Target, a DUF7344 domain-containing protein from Haloterrigena: MTECPIVNRNDVEVCSCTAGNVLRLLSNARRRTVVSVLERSERDSMDVDRLVSTLADEHTDMSAETWKMELHHRHLPALEDGDVIEYDSRSGTVRYYRCKLIADVLAAVEANCSRR

Starting design, a 65-residue minibinder: GSFSEEELIELFREFLNEDDDFFDEDEEFSEENLRAFMIMLQVLAKHFPETYEEFMKKLKRRLRG

Modelled complex:
Amino acid sequence: MTECPIVNRNDVEVCSCTAGNVLRLLSNARRRTVVSVLERSERDSMDVDRLVSTLADEHTDMSAETWKMELHHRHLPALEDGDVIEYDSRSGTVRYYRCKLIADVLAAVEANCSRR
Amino acid sequence: GSFSEEELIELFREFLNEDDDFFDEDEEFSEENLRAFMIMLQVLAKHFPETYEEFMKKLKRRLRG
């Protein structure tokens, strides 16, 4: 099983992601950073502690404790509600379900926001 | 398919008002997030045109009333 090409009740190439859901999830800059790390991962699953350390390393203006708190109170719940991740509290693991719309949107935003 | 900046701002405000979930941070309505919203709309229009059209119909309907 590769990516989820069509998880929506009907459509084309959008998995569990509708336009409204993806726009809502990715309208937050810090949440975009979280998803970007997940997108870059070689595997579909990532330990939350590793996710936290990666975020803190790339964004030194926020501590790992702050990232961990925001992940658990805002980002993981929002992403799980949007069916983009599954969080297993027993193993501390986040499983990421890839979505072409998210990948395309993130790439476009990063290219435009990082230009010099 | 172009929007004036004023139309884009109004669409973004209506989008942020659409659900009951509050964005607790002042930064949800910011230049950075507005630009990201614009870019996301462009991606939808180019790569997912039917999805884009349905989304825009719903959003424009909310703007009218």

The site centers on a nonpolar surface formed by target helix residues Ala19, Leu23, Leu101, Val105 and Val109, with a polar border that includes Arg24, Asn28 and Arg30. The starting binder covers this surface with its third helix (Ala36, Ile39, Met40, Val43 and Leu44), assisted by Phe15, Phe48, Thr51 and Phe55. Glutamates on its second helix meet the border. All structures and binding outcomes described here are computed predictions, not experimental measurements.

## Variant 1: D19N+T51D

D19N+T51D ranks higher than the starting design and becomes the current lead. In the binder's first helix, Asn19 rests against target Arg24, which Asp19 only grazes. In the fourth helix, Asp51 makes less contact with target Ala19 than Thr51 does. These small changes do not clearly explain the gain, and neither edit can be credited alone.

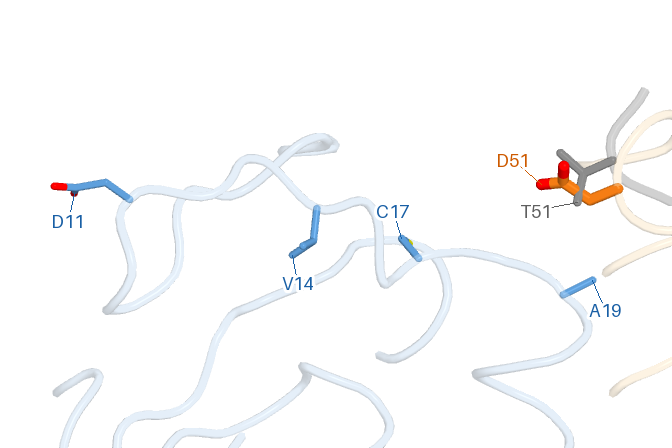
T51D near target Asp11, Val14, Cys17 and Ala19, with the old side chain gray, the new one orange and target residues blue. Throughout, dashed lines are the polar contacts of just the one model drawn; the text follows the consensus of the predictions, so the two can differ.

## Variant 2: F15L+F48A

The calculation favors F15L+F48A, and both edits are carried forward. Leu15, in the first helix, gives up the phenylalanine's contacts with target Leu23 and Arg24, while loop residue Ala48 still touches target Leu101. Binder Leu41, Leu44 and His47 gain contacts with target Leu23, Val22 and Asp104, respectively, although binder Asn33 and Ala36 let go of target Arg32 and Val109. Removing the bulky rings may let the third helix settle differently.

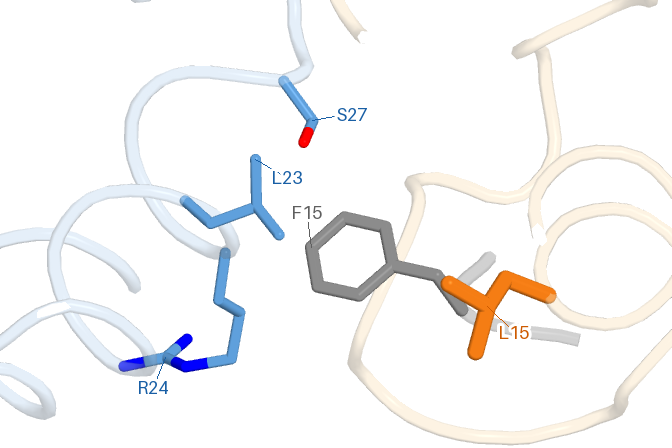
F15L with target Leu23, Arg24 and Ser27.

## Variant 3: D24H+R35S

D24H+R35S ranks about level with the current lead and is not kept. Loop residue His24 loses the aspartate's hydrogen bond to target Asn28, and position 35 of the third helix only skims the target with either side chain. The return of binder Asn33 to target Arg32, and of Ala36 to Val109, may offset the loss.

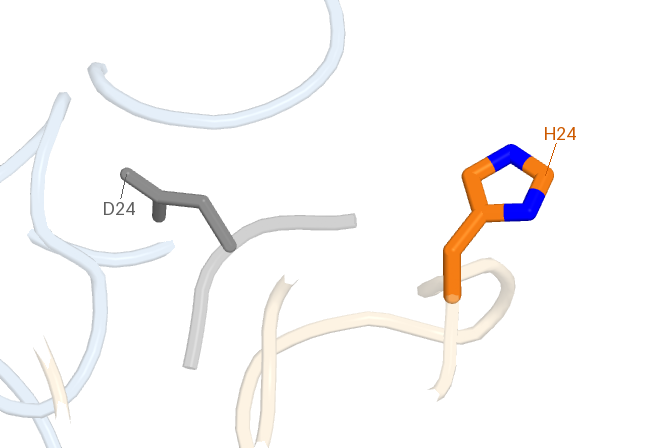
D24H, with the old binder overlaid on the new pose and no target residue near enough to draw.

## Variant 4: D26Q+D51V

D26Q+D51V is strongly disfavored and is discarded. The calculation cannot place this binder reliably, so only the old contacts offer clues. In the current lead, Asp26 of the second helix has no lasting target contact, whereas Asp51 now lies against target Thr18 and Ala19 and hydrogen-bonds to the Ala19 backbone. A valine side chain cannot make that bond, a plausible cause that this paired edit does not isolate.

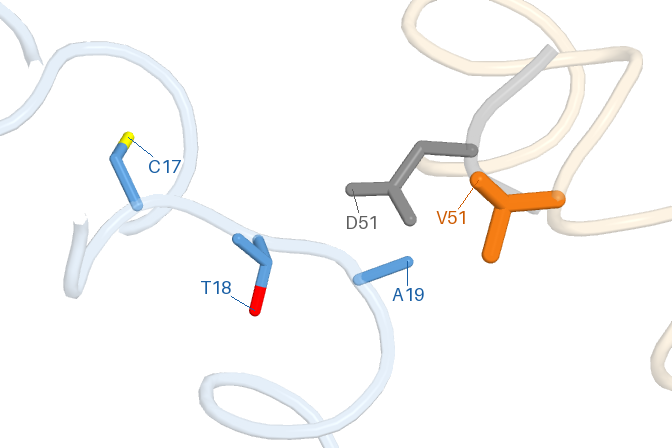
D51V with target Cys17, Thr18 and Ala19.

## Variant 5: F23H+I39L

F23H+I39L leaves the ranking essentially unchanged, and the current lead stands. Binder loop position 23 exchanges contact with target Ser27 for packing and a hydrogen bond with Arg74. In the third helix, Leu39 retains target Val109 and Asn112 but misses Ala108, which isoleucine reaches. Gains and losses may roughly cancel.

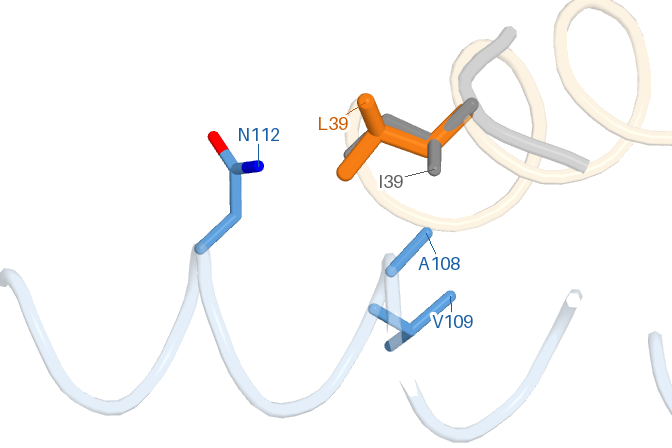
I39L with target Ala108, Val109 and Asn112.

## Variant 6: L44I+D51S

The calculation has no clear preference for L44I+D51S, which is set aside. Ile44, in the third helix, covers the same target residues as leucine: Ala19, Val22, Leu23, Leu101 and Val105. Ser51 loses the aspartate's packing but preserves the hydrogen bond to the target's Ala19 backbone, suggesting that this bond matters more than a negative charge.

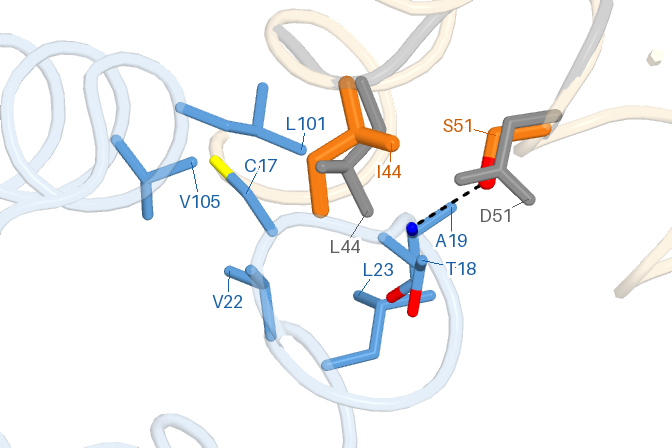
L44I+D51S with target Cys17, Thr18, Ala19, Val22, Leu23, Leu101 and Val105.

## Variant 7: A48M

A48M is roughly neutral and is not adopted. Methionine at this binder loop position touches target Leu101 just as alanine does, finding no new partner with its extra length. Elsewhere, polar bonds form to target Asn28, Arg30 and Arg32, while packing is lost at Asp104 and Ala19.

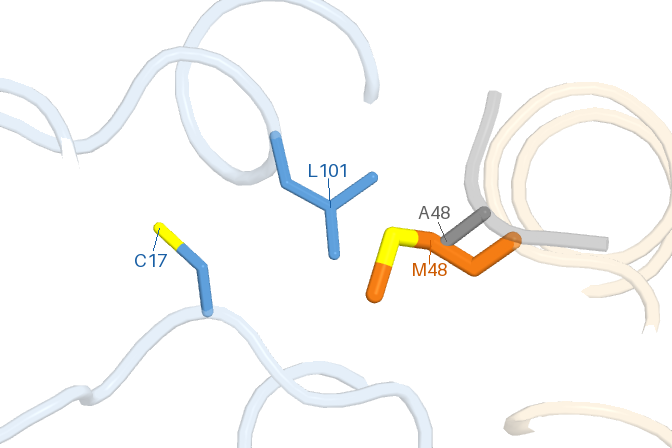
A48M with target Cys17 and Leu101.

## Variant 8: M40A

M40A ranks far higher and becomes the current lead. Met40 projects from the third helix onto target Leu23, Leu26, Ser27 and Val105, whereas Ala40 touches only Val105. The binder shifts, and its Glu27 forms salt bridges with target Arg30 and Arg74, despite approaching the like-charged Glu70. The methionine may act as a wedge, making local contacts while preventing a better overall fit.

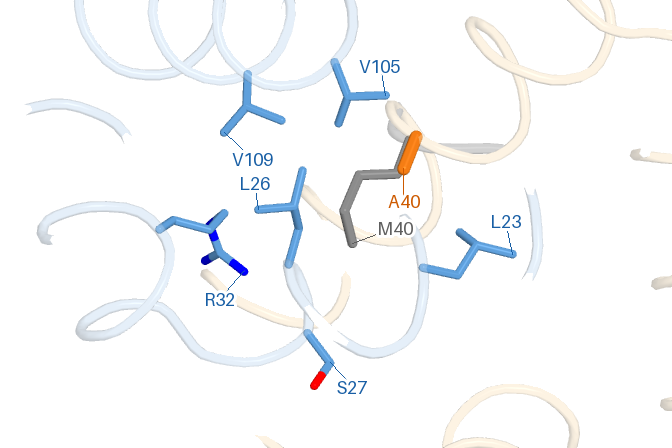
M40A with target Leu23, Leu26, Ser27, Arg32, Val105 and Val109.

## Variant 9: N33S

N33S ranks far lower and is dropped. Asn33, early in the third helix, hydrogen-bonds to target Arg32 and the backbone of Ala29, while Ser33 holds no stable contact. The pose changes, and binder Phe12 and Leu15 lose the packing they have in the current lead. Serine is polar but probably too short to bridge the same partners.

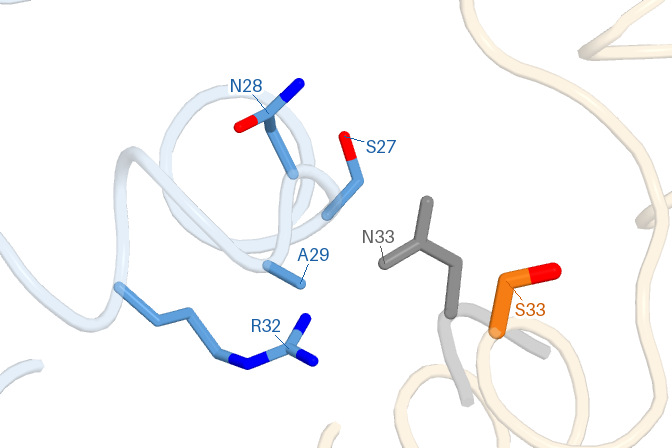
N33S with target Ser27, Asn28, Ala29 and Arg32.

## Variant 10: D21E

D21E makes little difference to the ranking, so the current lead remains. Binder loop residue Asp21 has no consistent partner, and the longer glutamate only brushes target Arg31, Arg74 and Ala78, apparently too lightly to matter.

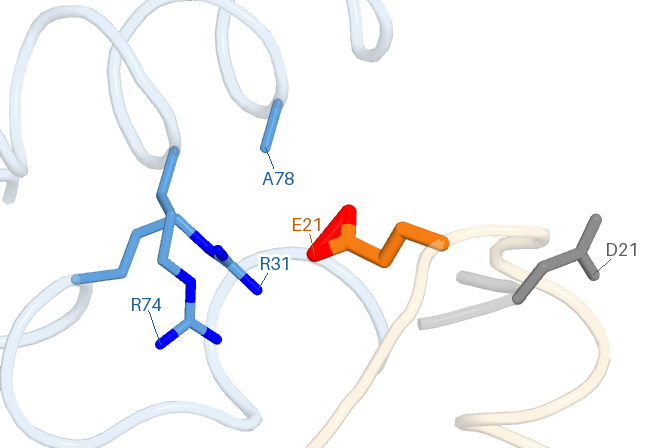
D21E with target Arg31, Arg74 and Ala78.

## Variant 11: N33F

The calculation strongly disfavors N33F, and it is not kept. No dependable pose emerges. A phenyl ring cannot replace the amide's hydrogen bonds to target Ala29 and Arg32. Since both a small polar and a large nonpolar replacement fare poorly, the position seems to need asparagine's particular reach and bonding geometry.

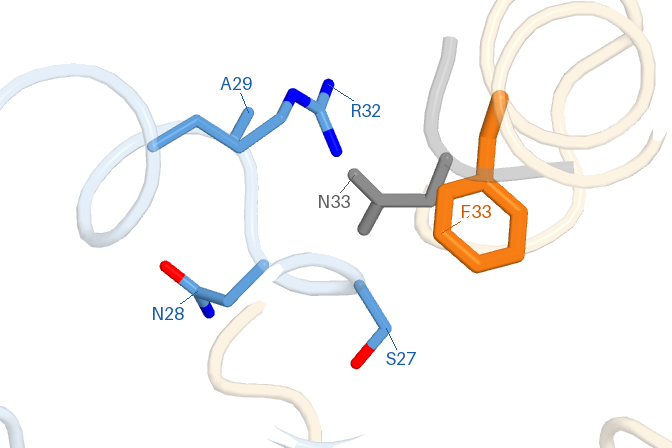
N33F with target Ser27, Asn28, Ala29 and Arg32.

## Variant 12: D24M+L44V

D24M+L44V ranks far below the current lead and is rejected. Binder position 24 has no persistent target contact before or after. Val44 still meets target Ala19, Leu23 and Leu101 but loses Val105, which both leucine and isoleucine reach, and the salt bridge from binder Glu27 to target Arg74 disappears. The shorter side chain may leave the nonpolar surface underfilled.

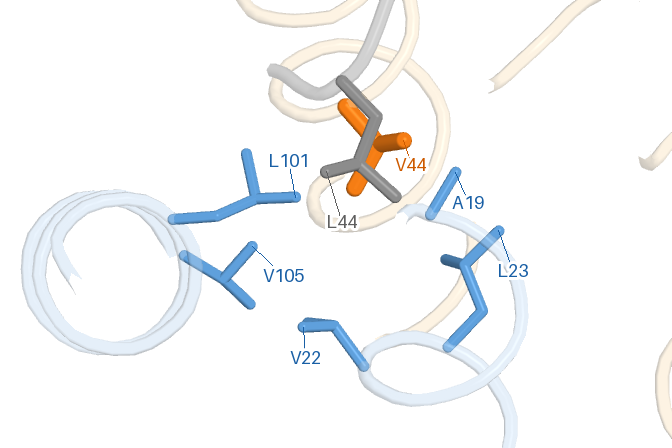
L44V with target Ala19, Val22, Leu23, Leu101 and Val105.

## Variant 13: D21E+F23D

D21E+F23D is neither favored nor disfavored, and the current lead is retained. Binder Glu21 gains a salt bridge to target Arg31, while position 23 is disengaged as either phenylalanine or aspartate. A salt bridge at the rim may add little because water competes for both charges.

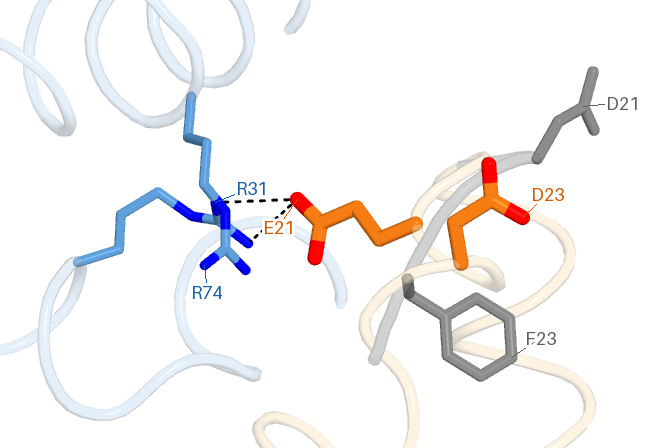
D21E+F23D with target Arg31 and Arg74, the old binder overlaid on the new pose.

## Variant 14: D21E+F29L

D21E+F29L ranks lower and is not carried forward. Binder Glu21 now sits near target Asp81, a like charge, and binder Glu28 loses its salt bridge to target Arg74. Because D21E alone is neutral, F29L or the combination is the likely cause. Neither side chain at position 29 steadily touches the target, so the ring may act indirectly by supporting the second helix.

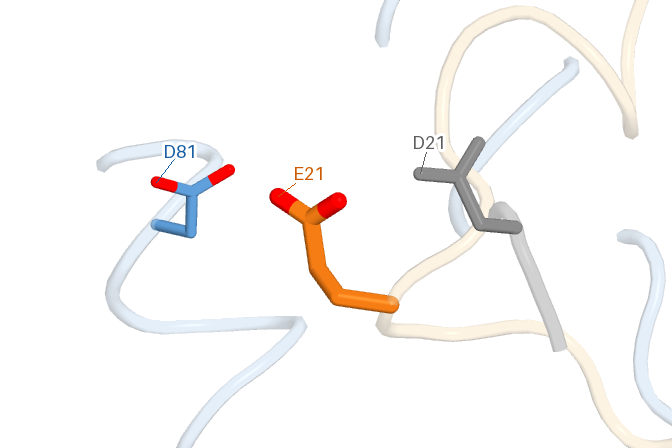
D21E with target Asp81, the old binder overlaid on the new pose.

## Variant 15: N19W

N19W is heavily disfavored, leaving the current lead in place. Binder Asn19 lies against target Arg24, but tryptophan finds no stable partner. Its first-helix neighbors Phe12 and Leu15 also lose their contacts, while binder Phe22 and Phe23 take over target Arg24 and Ser27. The large indole probably cannot be accommodated without displacing this helix.

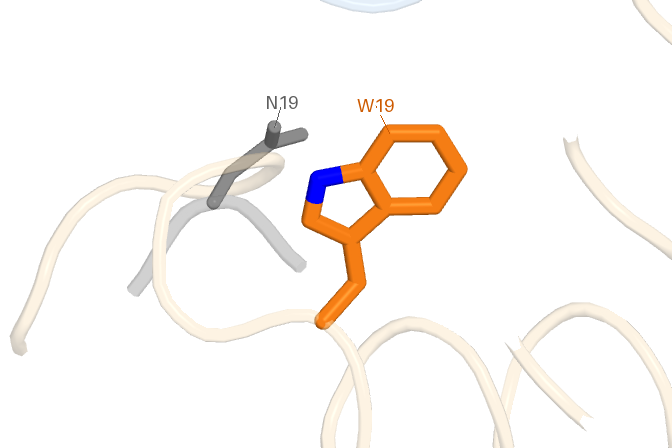
N19W, with the old binder overlaid on the new pose and no target residue within drawing range.

## Variant 16: D24M

On its own, D24M ranks about even with the current lead and is not adopted. Unlike the aspartate, binder Met24 leans on target Arg74, which trades a salt bridge with binder Glu27 for one with Asp21. This neutrality points to L44V as the main liability in variant 12.

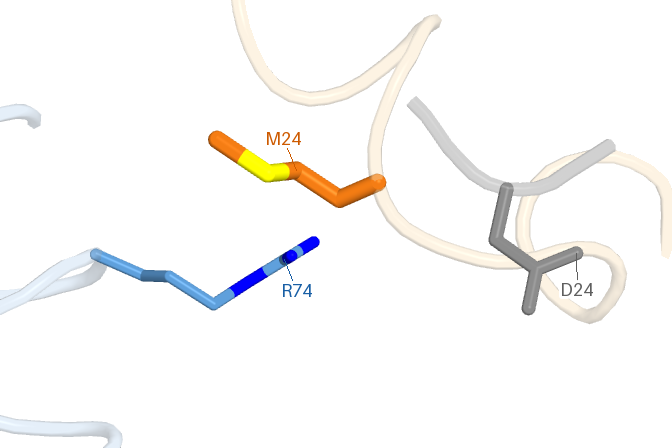
D24M with target Arg74.

## The resulting design

The best design overall is variant 8, which carries F15L+D19N+M40A+F48A+T51D. It ranks far higher than the start, and its interface is predicted with confidence.

Final sequence: GSFSEEELIELFRELLNENDDFFDEDEEFSEENLRAFMIALQVLAKHAPEDYEEFMKKLKRRLRG

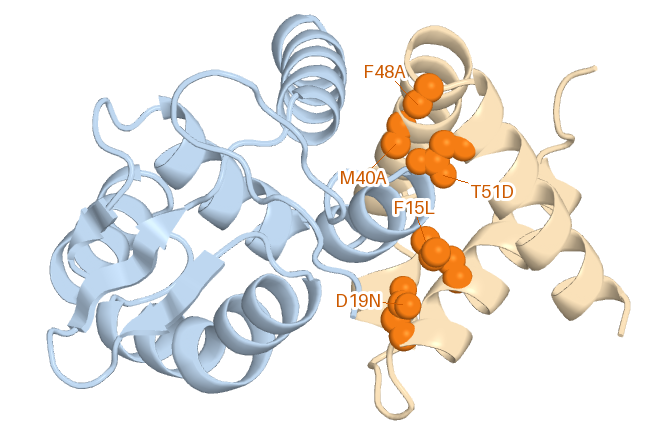
The final complex, with the target pale blue, the binder pale orange and side chains that differ from the start as orange spheres.

## What this target wants

The predictions favor a binder helix whose nonpolar side chains are sized to the surface around target Leu23, Leu101 and Val105. Binder position 40 does much better with alanine than methionine, whereas position 44 appears to need the reach of leucine or isoleucine. Ala36, Phe37, Ile39, Leu41 and Val43 complete this face. On its flanks, Leu15 and Ala48 together are preferred to phenylalanines.

Around that core, the predictions favor specific polar contacts: binder Asn33 bonding to target Ala29 and Arg32, a hydrogen-bonding aspartate or serine at position 51 for the target's Ala19 backbone, and a compact Asn19 against target Arg24. Binder Glu27 and Glu28 complement the basic patch at target Arg30 and Arg74.

The changes to avoid, by these calculations, are serine or phenylalanine at binder position 33, tryptophan at 19, and probably valine at 44 or 51 and leucine at 29. The edits tried at loop positions 21, 23 and 24 bring no predicted benefit, even when they add contacts.